The target is a DUF4258 domain-containing protein from Campylobacter.

Target sequence: MRGFKIIPSKHFAERLQERKIDLSLVALIHQEIAKNPFQKIYKLISNNSAIIFGVDRDKGIITIITGYPVK

Starting antibody Fv, with heavy (HC) and light (LC) chains each numbered sequentially: VH: QVQLVQSGAEVKKPGASVKVSCKASGYTFLLYDINWVRQATGQGLEWMGWMFPLYGSTGYAQKFQGRVTMTRNTSISTAYMELSSLRSEDTAVYYCARESLQEDDDGTAYLDVWGQGTTVTVSS VL: QSVLTQPPSVSAAPGQKVTISCSGSSSNIGGNDVYWYQQLPGTAPKLLIYSNNKRPSGIPDRFSGSKSGTSATLGITGLQTGDEADYYCGTYEYSDVLTMVFGGGTKLTVL

Co-folded model of the target and the binder:
Amino acid sequence: MRGFKIIPSKHFAERLQERKIDLSLVALIHQEIAKNPFQKIYKLISNNSAIIFGVDRDKGIITIITGYPVK
Amino acid sequence: QVQLVQSGAEVKKPGASVKVSCKASGYTFLLYDINWVRQATGQGLEWMGWMFPLYGSTGYAQKFQGRVTMTRNTSISTAYMELSSLRSEDTAVYYCARESLQEDDDGTAYLDVWGQGTTVTVSS
Amino acid sequence: QSVLTQPPSVSAAPGQKVTISCSGSSSNIGGNDVYWYQQLPGTAPKLLIYSNNKRPSGIPDRFSGSKSGTSATLGITGLQTGDEADYYCGTYEYSDVLTMVFGGGTKLTVL
């Protein structure tokens, strides 16, 4: 996970323009992966925001797929 | 409109360092990787590394490992590339370029917007 | 030597057609999309083709791209003198870390 390249999707960027998403939760991606290190798709919730991200271990890429506020 | 504006030309002596800046505007700076690519006169493009502004994480080409540092100041939407221990073969135009977001139908990103380039001349 | 191999130069007359090849391996072109850049004299590179065969807005359809196996091809029809430039292919390369690699470039001359 160290050295993995984080690439936000076009869809995520559009959601950021429409929604208030706390980008600080992107810093928690590696901790979330460590909790369940064999998943390919993750949902991370923190600070009244959520993101969904994918991990491609063969290419070393983390893709931020979407995000939204949570209550 | 998306724009990358780089700092001006530099003349350096061998053994010195250079730090090139790249100010971004017209988009969400934190979300797009910034890559640095150089080109010596009459030569091809040489990739140096990427930096993800939100995280500050980097990946460097092995040729430059230990001599290059890529950083940013998120409050002014500016990326930096510093190259140390300069030698004459480091004379080149240095470009910053924004990496695209991932398209829905592929996982491969590309460099969609380029800065104007910064000429660095290393001469004794 | 560049990781991706391109012919150093190609030439053709105005109105004609050229192709520019880009040869790689399974760790680059074979597993990743290919993009092409045009660099007019004295300017920064400009994106010409992405995702193997897609054109950004403002690129005319006389520019085309394709990929097969570990090779990619840029096609240019209806050549104009304004097309004289260097053309670079590029893609991701993955090994220990994800990197970008470029071809050595192809100088197009329109005679």

All structures and binding outcomes here are computed predictions, not measurements.

## Variant 1: HC L54T, HC E103R, LC G31Y

Were the starting design, our first parent, to take on HC L54T, HC E103R and LC G31Y, the predicted result would be a large loss of binding. In the parent, HC L54 lies against target helix residues L23 and V26, HC E103 grazes target K10, and the LC G31 backbone hydrogen-bonds to target K59.

The variant cannot be placed reliably on the target. Threonine offers less hydrophobic surface and arginine may repel the lysine, but no mutation can be blamed individually. The parent stays.

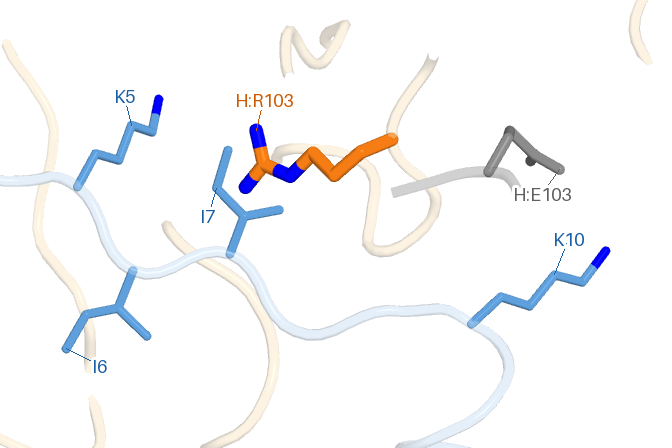
HC E103R overlaid on the parent's pose near target K5, I6, I7 and K10, with the old side chain gray, the new one orange and target residues blue. Dashes in these pictures mark polar contacts in a single prediction; the discussion ignores those that don't recur across predictions.

## Variant 2: HC D33N

Predicted effect on affinity, HC D33N: strongly beneficial. This CDR-H1 aspartate forms a salt bridge with target K5. Asparagine gives that up, still rests against the lysine, and adds a hydrogen bond to the backbone of target I6.

An amide can donate a hydrogen bond where a carboxylate cannot, which plausibly suits this target strand better than a charge does, especially as HC E99 already pairs with the lysine. This variant becomes the parent.

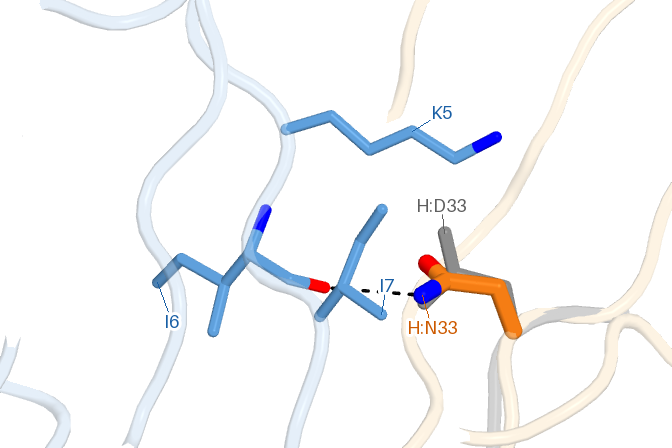
HC D33N beside target K5, I6 and I7.

## Variant 3: HC W50Y, HC S100A

The variant with HC W50Y and HC S100A shows essentially unchanged predicted binding. HC W50 covers target F4 and K5, whereas tyrosine keeps only the lysine contact. HC 100 just brushes target I7 as either serine or alanine. A smaller aromatic ring seems adequate, unless the two effects cancel. Neither mutation is kept.

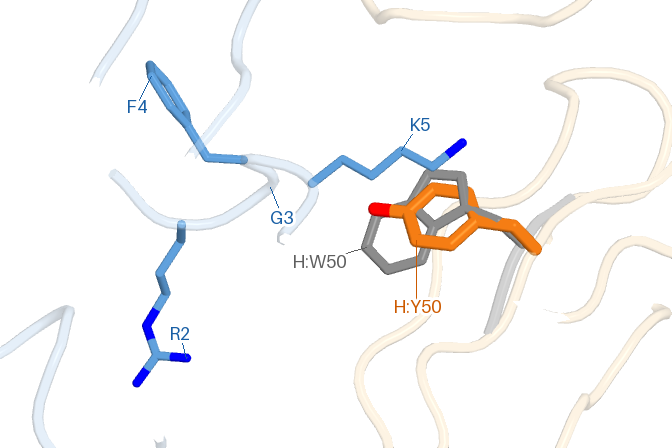
HC W50Y near target R2, G3, F4 and K5.

## Variant 4: HC N33D, LC Y94D

Adding HC N33D and LC Y94D would be expected to weaken binding greatly. The first undoes the favorable amide substitution. The second removes a ring that lies against target K59 and hydrogen-bonds to it. No dependable complex emerges, and since the reversal could explain the loss by itself, we learn little about LC 94. The parent is retained.

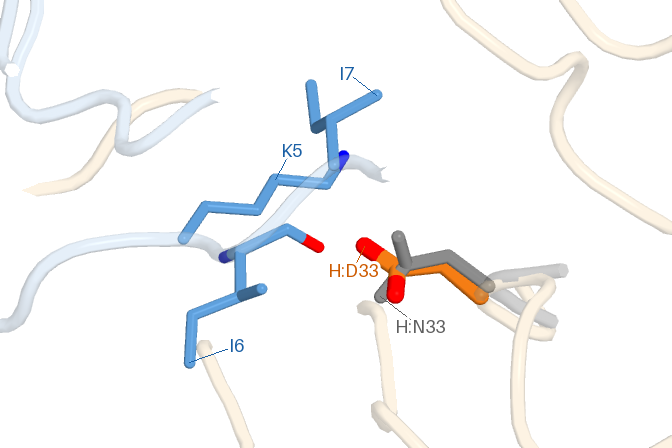
HC N33D beside target K5, I6 and I7.

## Variant 5: HC Q102V, HC G107S, LC L98R

Expected effect on affinity, HC Q102V with HC G107S and LC L98R: beneficial. HC 102, in CDR-H3, keeps its backbone hydrogen bonds to target P8 and K10, but trades packing and a hydrogen bond at target T63 for packing against I7 and S9. Beta-branched valine may suit this strand-like pairing.

HC S107 lightly touches target I7, K59, I61 and T63, where glycine has no steady contact. LC R98 keeps leucine's contact with target I61 and also reaches K5 and K59, although LC Y92 loses a hydrogen bond to target K5. The gain belongs to the set, and all three pass into the new parent.

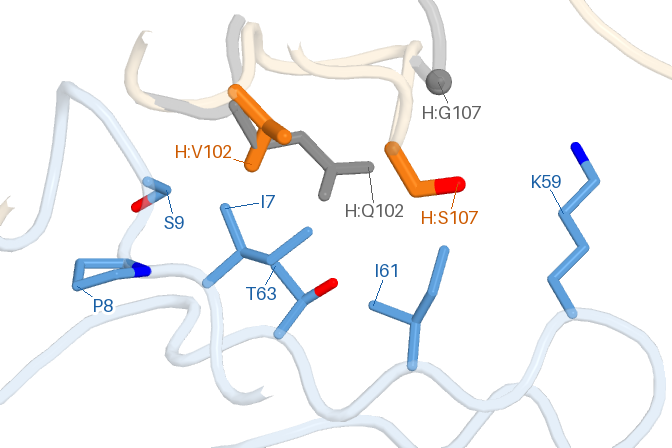
HC Q102V and HC G107S with target I7, P8, S9, K59, I61 and T63.

## Variant 6: LC G31D, LC N32F

The variant with LC G31D and LC N32F shows reduced predicted binding. Both CDR-L1 positions only skim target K59 in the parent. Now LC D31 makes a backbone hydrogen bond to it, LC F32 leans on it, and HC D105 meets target T63. These added contacts do not explain the loss, and the parent stays.

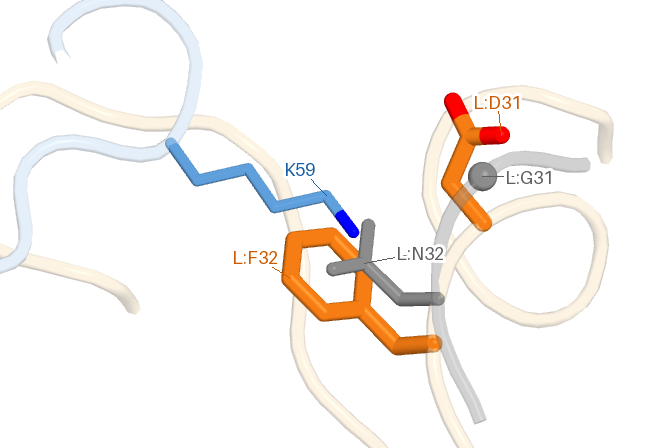
LC G31D and LC N32F next to target K59.

## Variant 7: HC L101P

Were the binder to take on HC L101P, modelled binding would fall sharply. Like leucine, proline contacts target P8, S9 and K10, and it adds A13. Its neighbors gain some contacts but lose others: HC F52 leaves target P8, HC V102 leaves target S9, and HC L31 swaps target L16 for F12.

Proline restricts the backbone, so it may strain the loop right beside its hydrogen bonds to the target. The mutation is dropped.

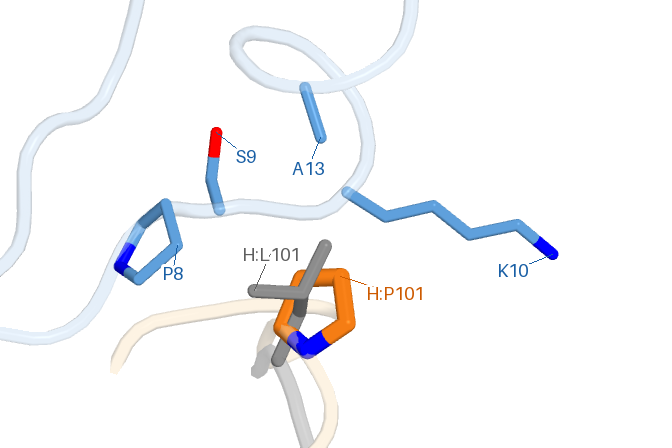
HC L101P against target P8, S9, K10 and A13.

## Variant 8: LC D96V

Effect on affinity, LC D96V: none expected. Either side chain at this CDR-L3 position scarcely reaches target G3. Elsewhere, HC E103 loses its packing and salt bridge with target K10, which suggests that this charge pair contributes little. The parent is unchanged.

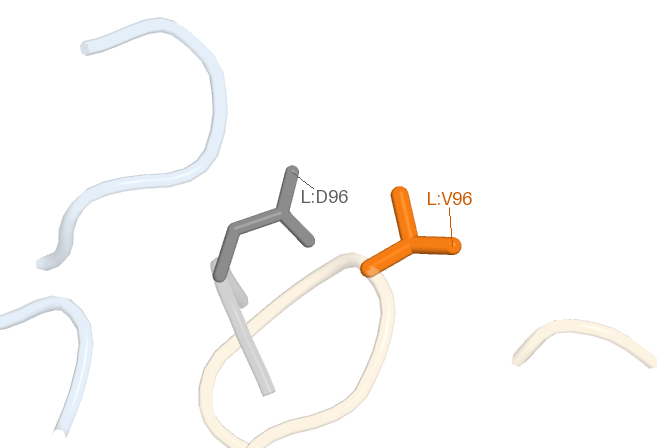
LC D96V, with the parent overlaid on the new pose and no target residue close enough to draw.

## Variant 9: HC N33T, HC S100W, HC D104Q

The variant carrying HC N33T, S100W and D104Q shows greatly reduced predicted binding. In the parent, HC N33 bonds to the target I6 backbone, while HC S100 and D104 only graze target I7 and H11, respectively. Threonine may be too short for that bond, or tryptophan may crowd the loop, but the modelled complex is too uncertain to decide. None is carried forward.

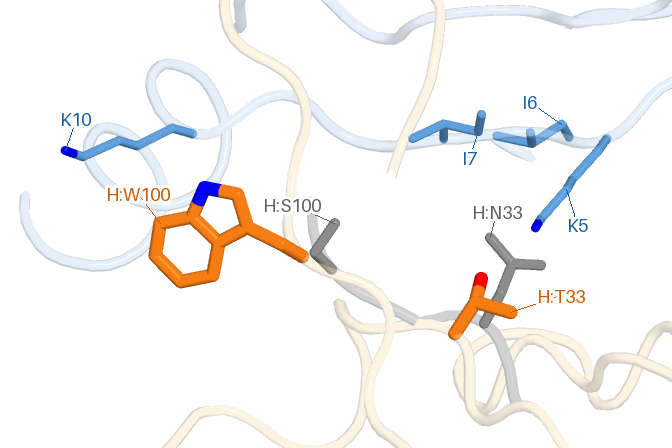
HC N33T and HC S100W near target K5, I6, I7 and K10.

## Variant 10: HC L54M, HC S100F

With HC L54M and HC S100F, the binder would suffer a large predicted loss of binding. HC L54 touches target L23 and V26, but methionine holds only V26. HC F100 settles against target K10 in place of serine's glancing contact with I7. Meanwhile HC L31 loses target A13, and LC Y92 regains its bond to target K5.

Poorer packing on the target's helices is a plausible cause, though either mutation could be responsible. The parent stays.

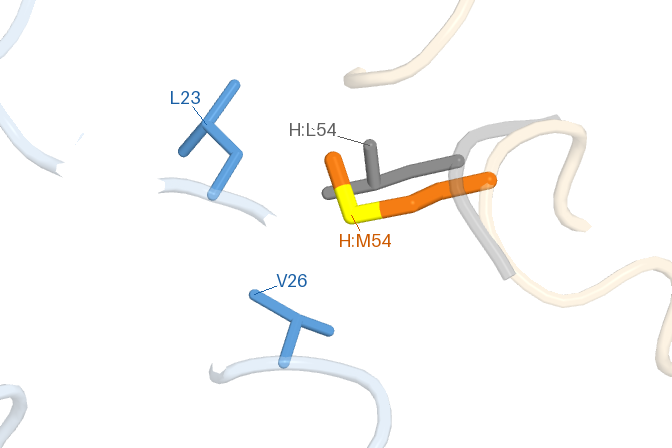
HC L54M beside target L23 and V26.

## Variant 11: HC N33Y, LC R98F

Computed effect on affinity, HC N33Y with LC R98F: detrimental. Tyrosine keeps the contact with target K5 and the bond to the I6 backbone, and adds packing on I6, which HC F52 loses. LC F98 retains target K5 and I61 but not K59.

HC Y55 gains contact with target V26 and bonds to the backbones of L23 and A27, apparently without compensating. The new tyrosine may displace HC F52, or arginine's reach may be missed. Neither mutation is kept.

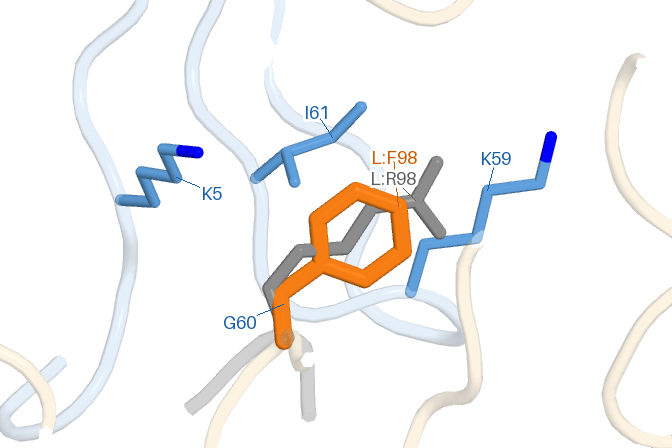
LC R98F among target K5, K59, G60 and I61.

## Variant 12: HC L101Y

The HC L101Y variant shows far weaker predicted binding. Leucine fits against target P8, S9 and K10, whereas tyrosine yields no trustworthy binding arrangement. With proline also costly here, the site appears to prefer a flexible aliphatic residue of moderate size. The parent keeps its leucine.

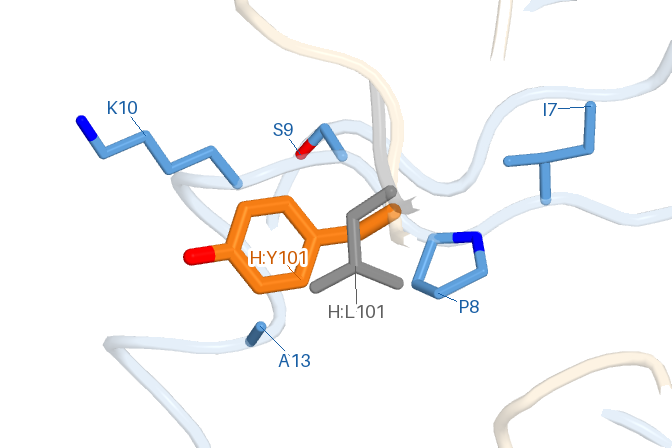
HC L101Y near target I7, P8, S9, K10 and A13.

## Variant 13: HC F52M

Were the parent to acquire HC F52M, the expected result would be a large loss of binding. This CDR-H2 ring spans target I6 and P8. Methionine reaches only I6, and HC N33 also stops packing against target K5. A broad, rigid ring probably both covers the strand and supports its neighbor. The parent stays.

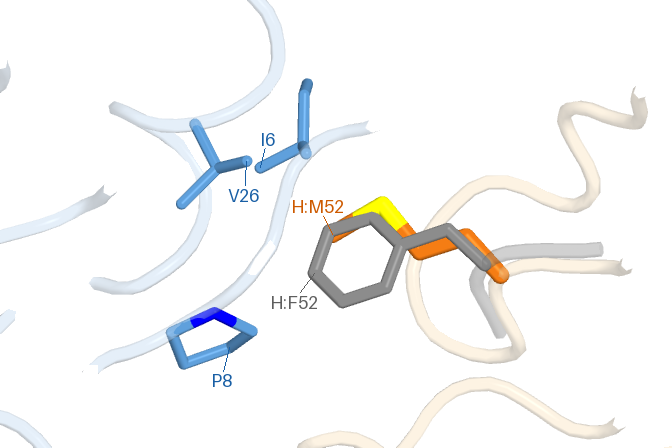
HC F52M with target I6, P8 and V26.

## Variant 14: HC V102L

Effect on affinity, HC V102L: little or none expected. Leucine keeps the contact with target I7, exchanges S9 for T63, and preserves both backbone hydrogen bonds to target P8 and K10. Either aliphatic side chain seems to serve while that pairing holds. Valine remains in the parent.

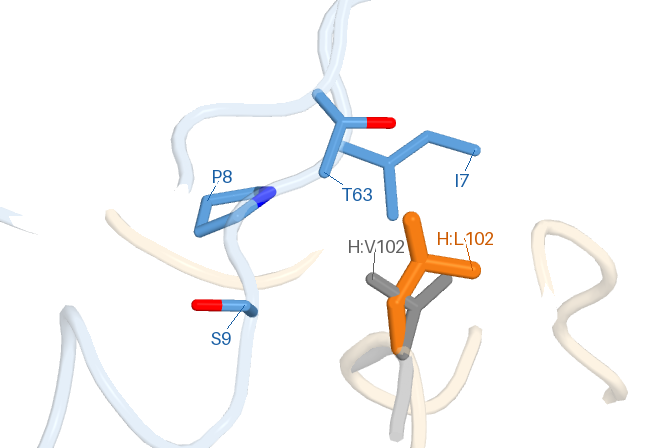
HC V102L beside target I7, P8, S9 and T63.

## Variant 15: HC L30K, HC F52M

The variant with HC L30K and HC F52M shows much reduced predicted binding. HC L30 has no steady target contact, and lysine merely brushes target L23. HC M52 again misses target P8, and HC N33 again loses target K5. Since HC F52M alone is enough for a large loss, the lysine evidently offers no rescue. Both are discarded.

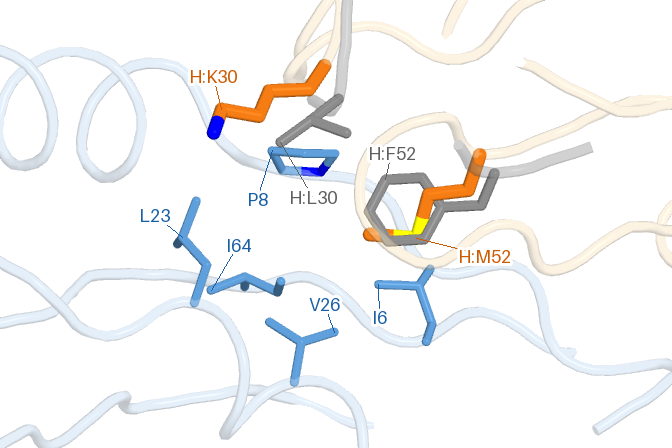
HC F52M and HC L30K with target I6, P8, L23, V26 and I64.

## Variant 16: HC N33V, HC N35W, HC W50S

Introducing HC N33V, N35W and W50S would bring a steep drop in predicted binding. Valine's side chain cannot hydrogen-bond to target I6, and serine lacks the ring that covers target G3, F4 and K5 in the parent. HC N35 makes no steady target contact, but tryptophan there might disturb the antibody's own packing. Without a reliable complex these remain possibilities, and the parent stays.

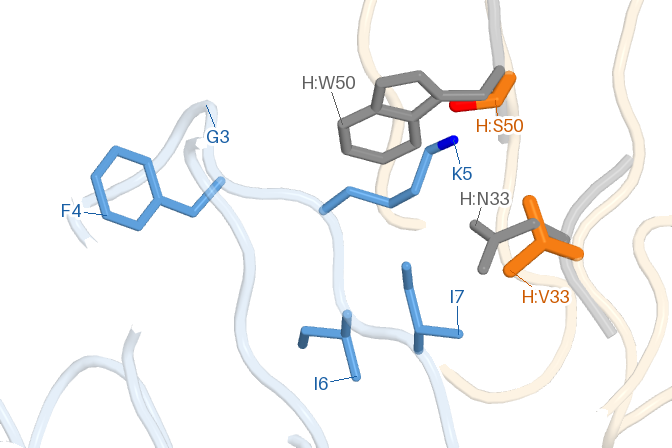
HC W50S and HC N33V overlaid on the parent's pose near target G3, F4, K5, I6 and I7.

## Variant 17: HC Y55L, HC S100R

Predicted effect on affinity, HC Y55L with HC S100R: beneficial. The parent's HC Y55 rests on target A27, while leucine covers both V26 and A27. HC R100, like serine, only grazes target I7, and LC V97 gains contact with target G3.

Leucine may fit the nonpolar helix surface better, but its effect cannot be separated from the arginine's. Both mutations are carried forward.

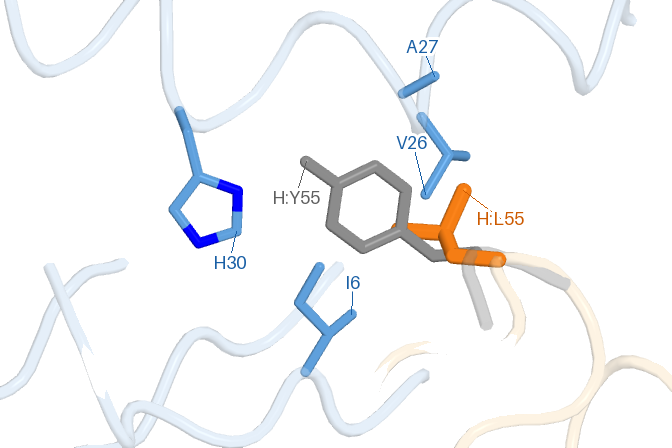
HC Y55L near target I6, V26, A27 and H30.

## The final design and what the target wants

Variant 17 is the best design overall, with predicted binding far better than that of the start. It carries HC D33N, Y55L, S100R, Q102V and G107S, together with LC L98R.

Final sequence: VH: QVQLVQSGAEVKKPGASVKVSCKASGYTFLLYNINWVRQATGQGLEWMGWMFPLLGSTGYAQKFQGRVTMTRNTSISTAYMELSSLRSEDTAVYYCARERLVEDDDSTAYLDVWGQGTTVTVSS VL: QSVLTQPPSVSAAPGQKVTISCSGSSSNIGGNDVYWYQQLPGTAPKLLIYSNNKRPSGIPDRFSGSKSGTSATLGITGLQTGDEADYYCGTYEYSDVRTMVFGGGTKLTVL

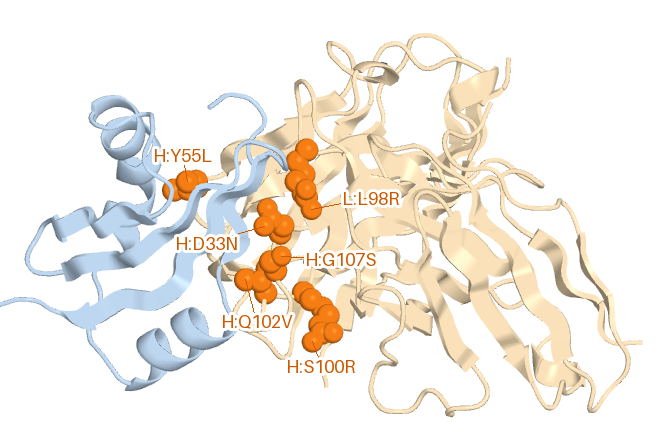
The final complex, with the target pale blue, the binder pale orange and side chains that differ from the start as orange spheres.

The predictions favor a binder that follows the target from K5 to K10 and hydrogen-bonds to its backbone. The clearest preferences, each isolated by a single mutation, are asparagine at HC 33 for the target I6 backbone, phenylalanine at HC 52 across target I6 and P8, and leucine at HC 101 against target P8 to K10. HC 102 supplies backbone pairing with either valine or leucine. Target K5 meets an aromatic ring at HC 50 and the acidic HC E99, which no variant alters.

On either side, the evidence comes from combined mutations and is less certain. It favors leucines at HC 54 and 55 over target L23, V26 and A27, and arginine at LC 98 along target K5, K59 and I61, despite the nearby positive charge. HC L31 also covers target P8, A13 and L16, and LC Y94 lies against target F4, K59 and G60.

The predictions argue against aspartate at HC 33, methionine at HC 52, and proline or tyrosine at HC 101. Aromatic residues at HC 100 are suspect, though never tested alone, and arginine shows that a long side chain can fit there. Extra contacts or salt bridges do not by themselves improve predicted binding: this target appears to reward backbone hydrogen bonds and closely fitting nonpolar side chains.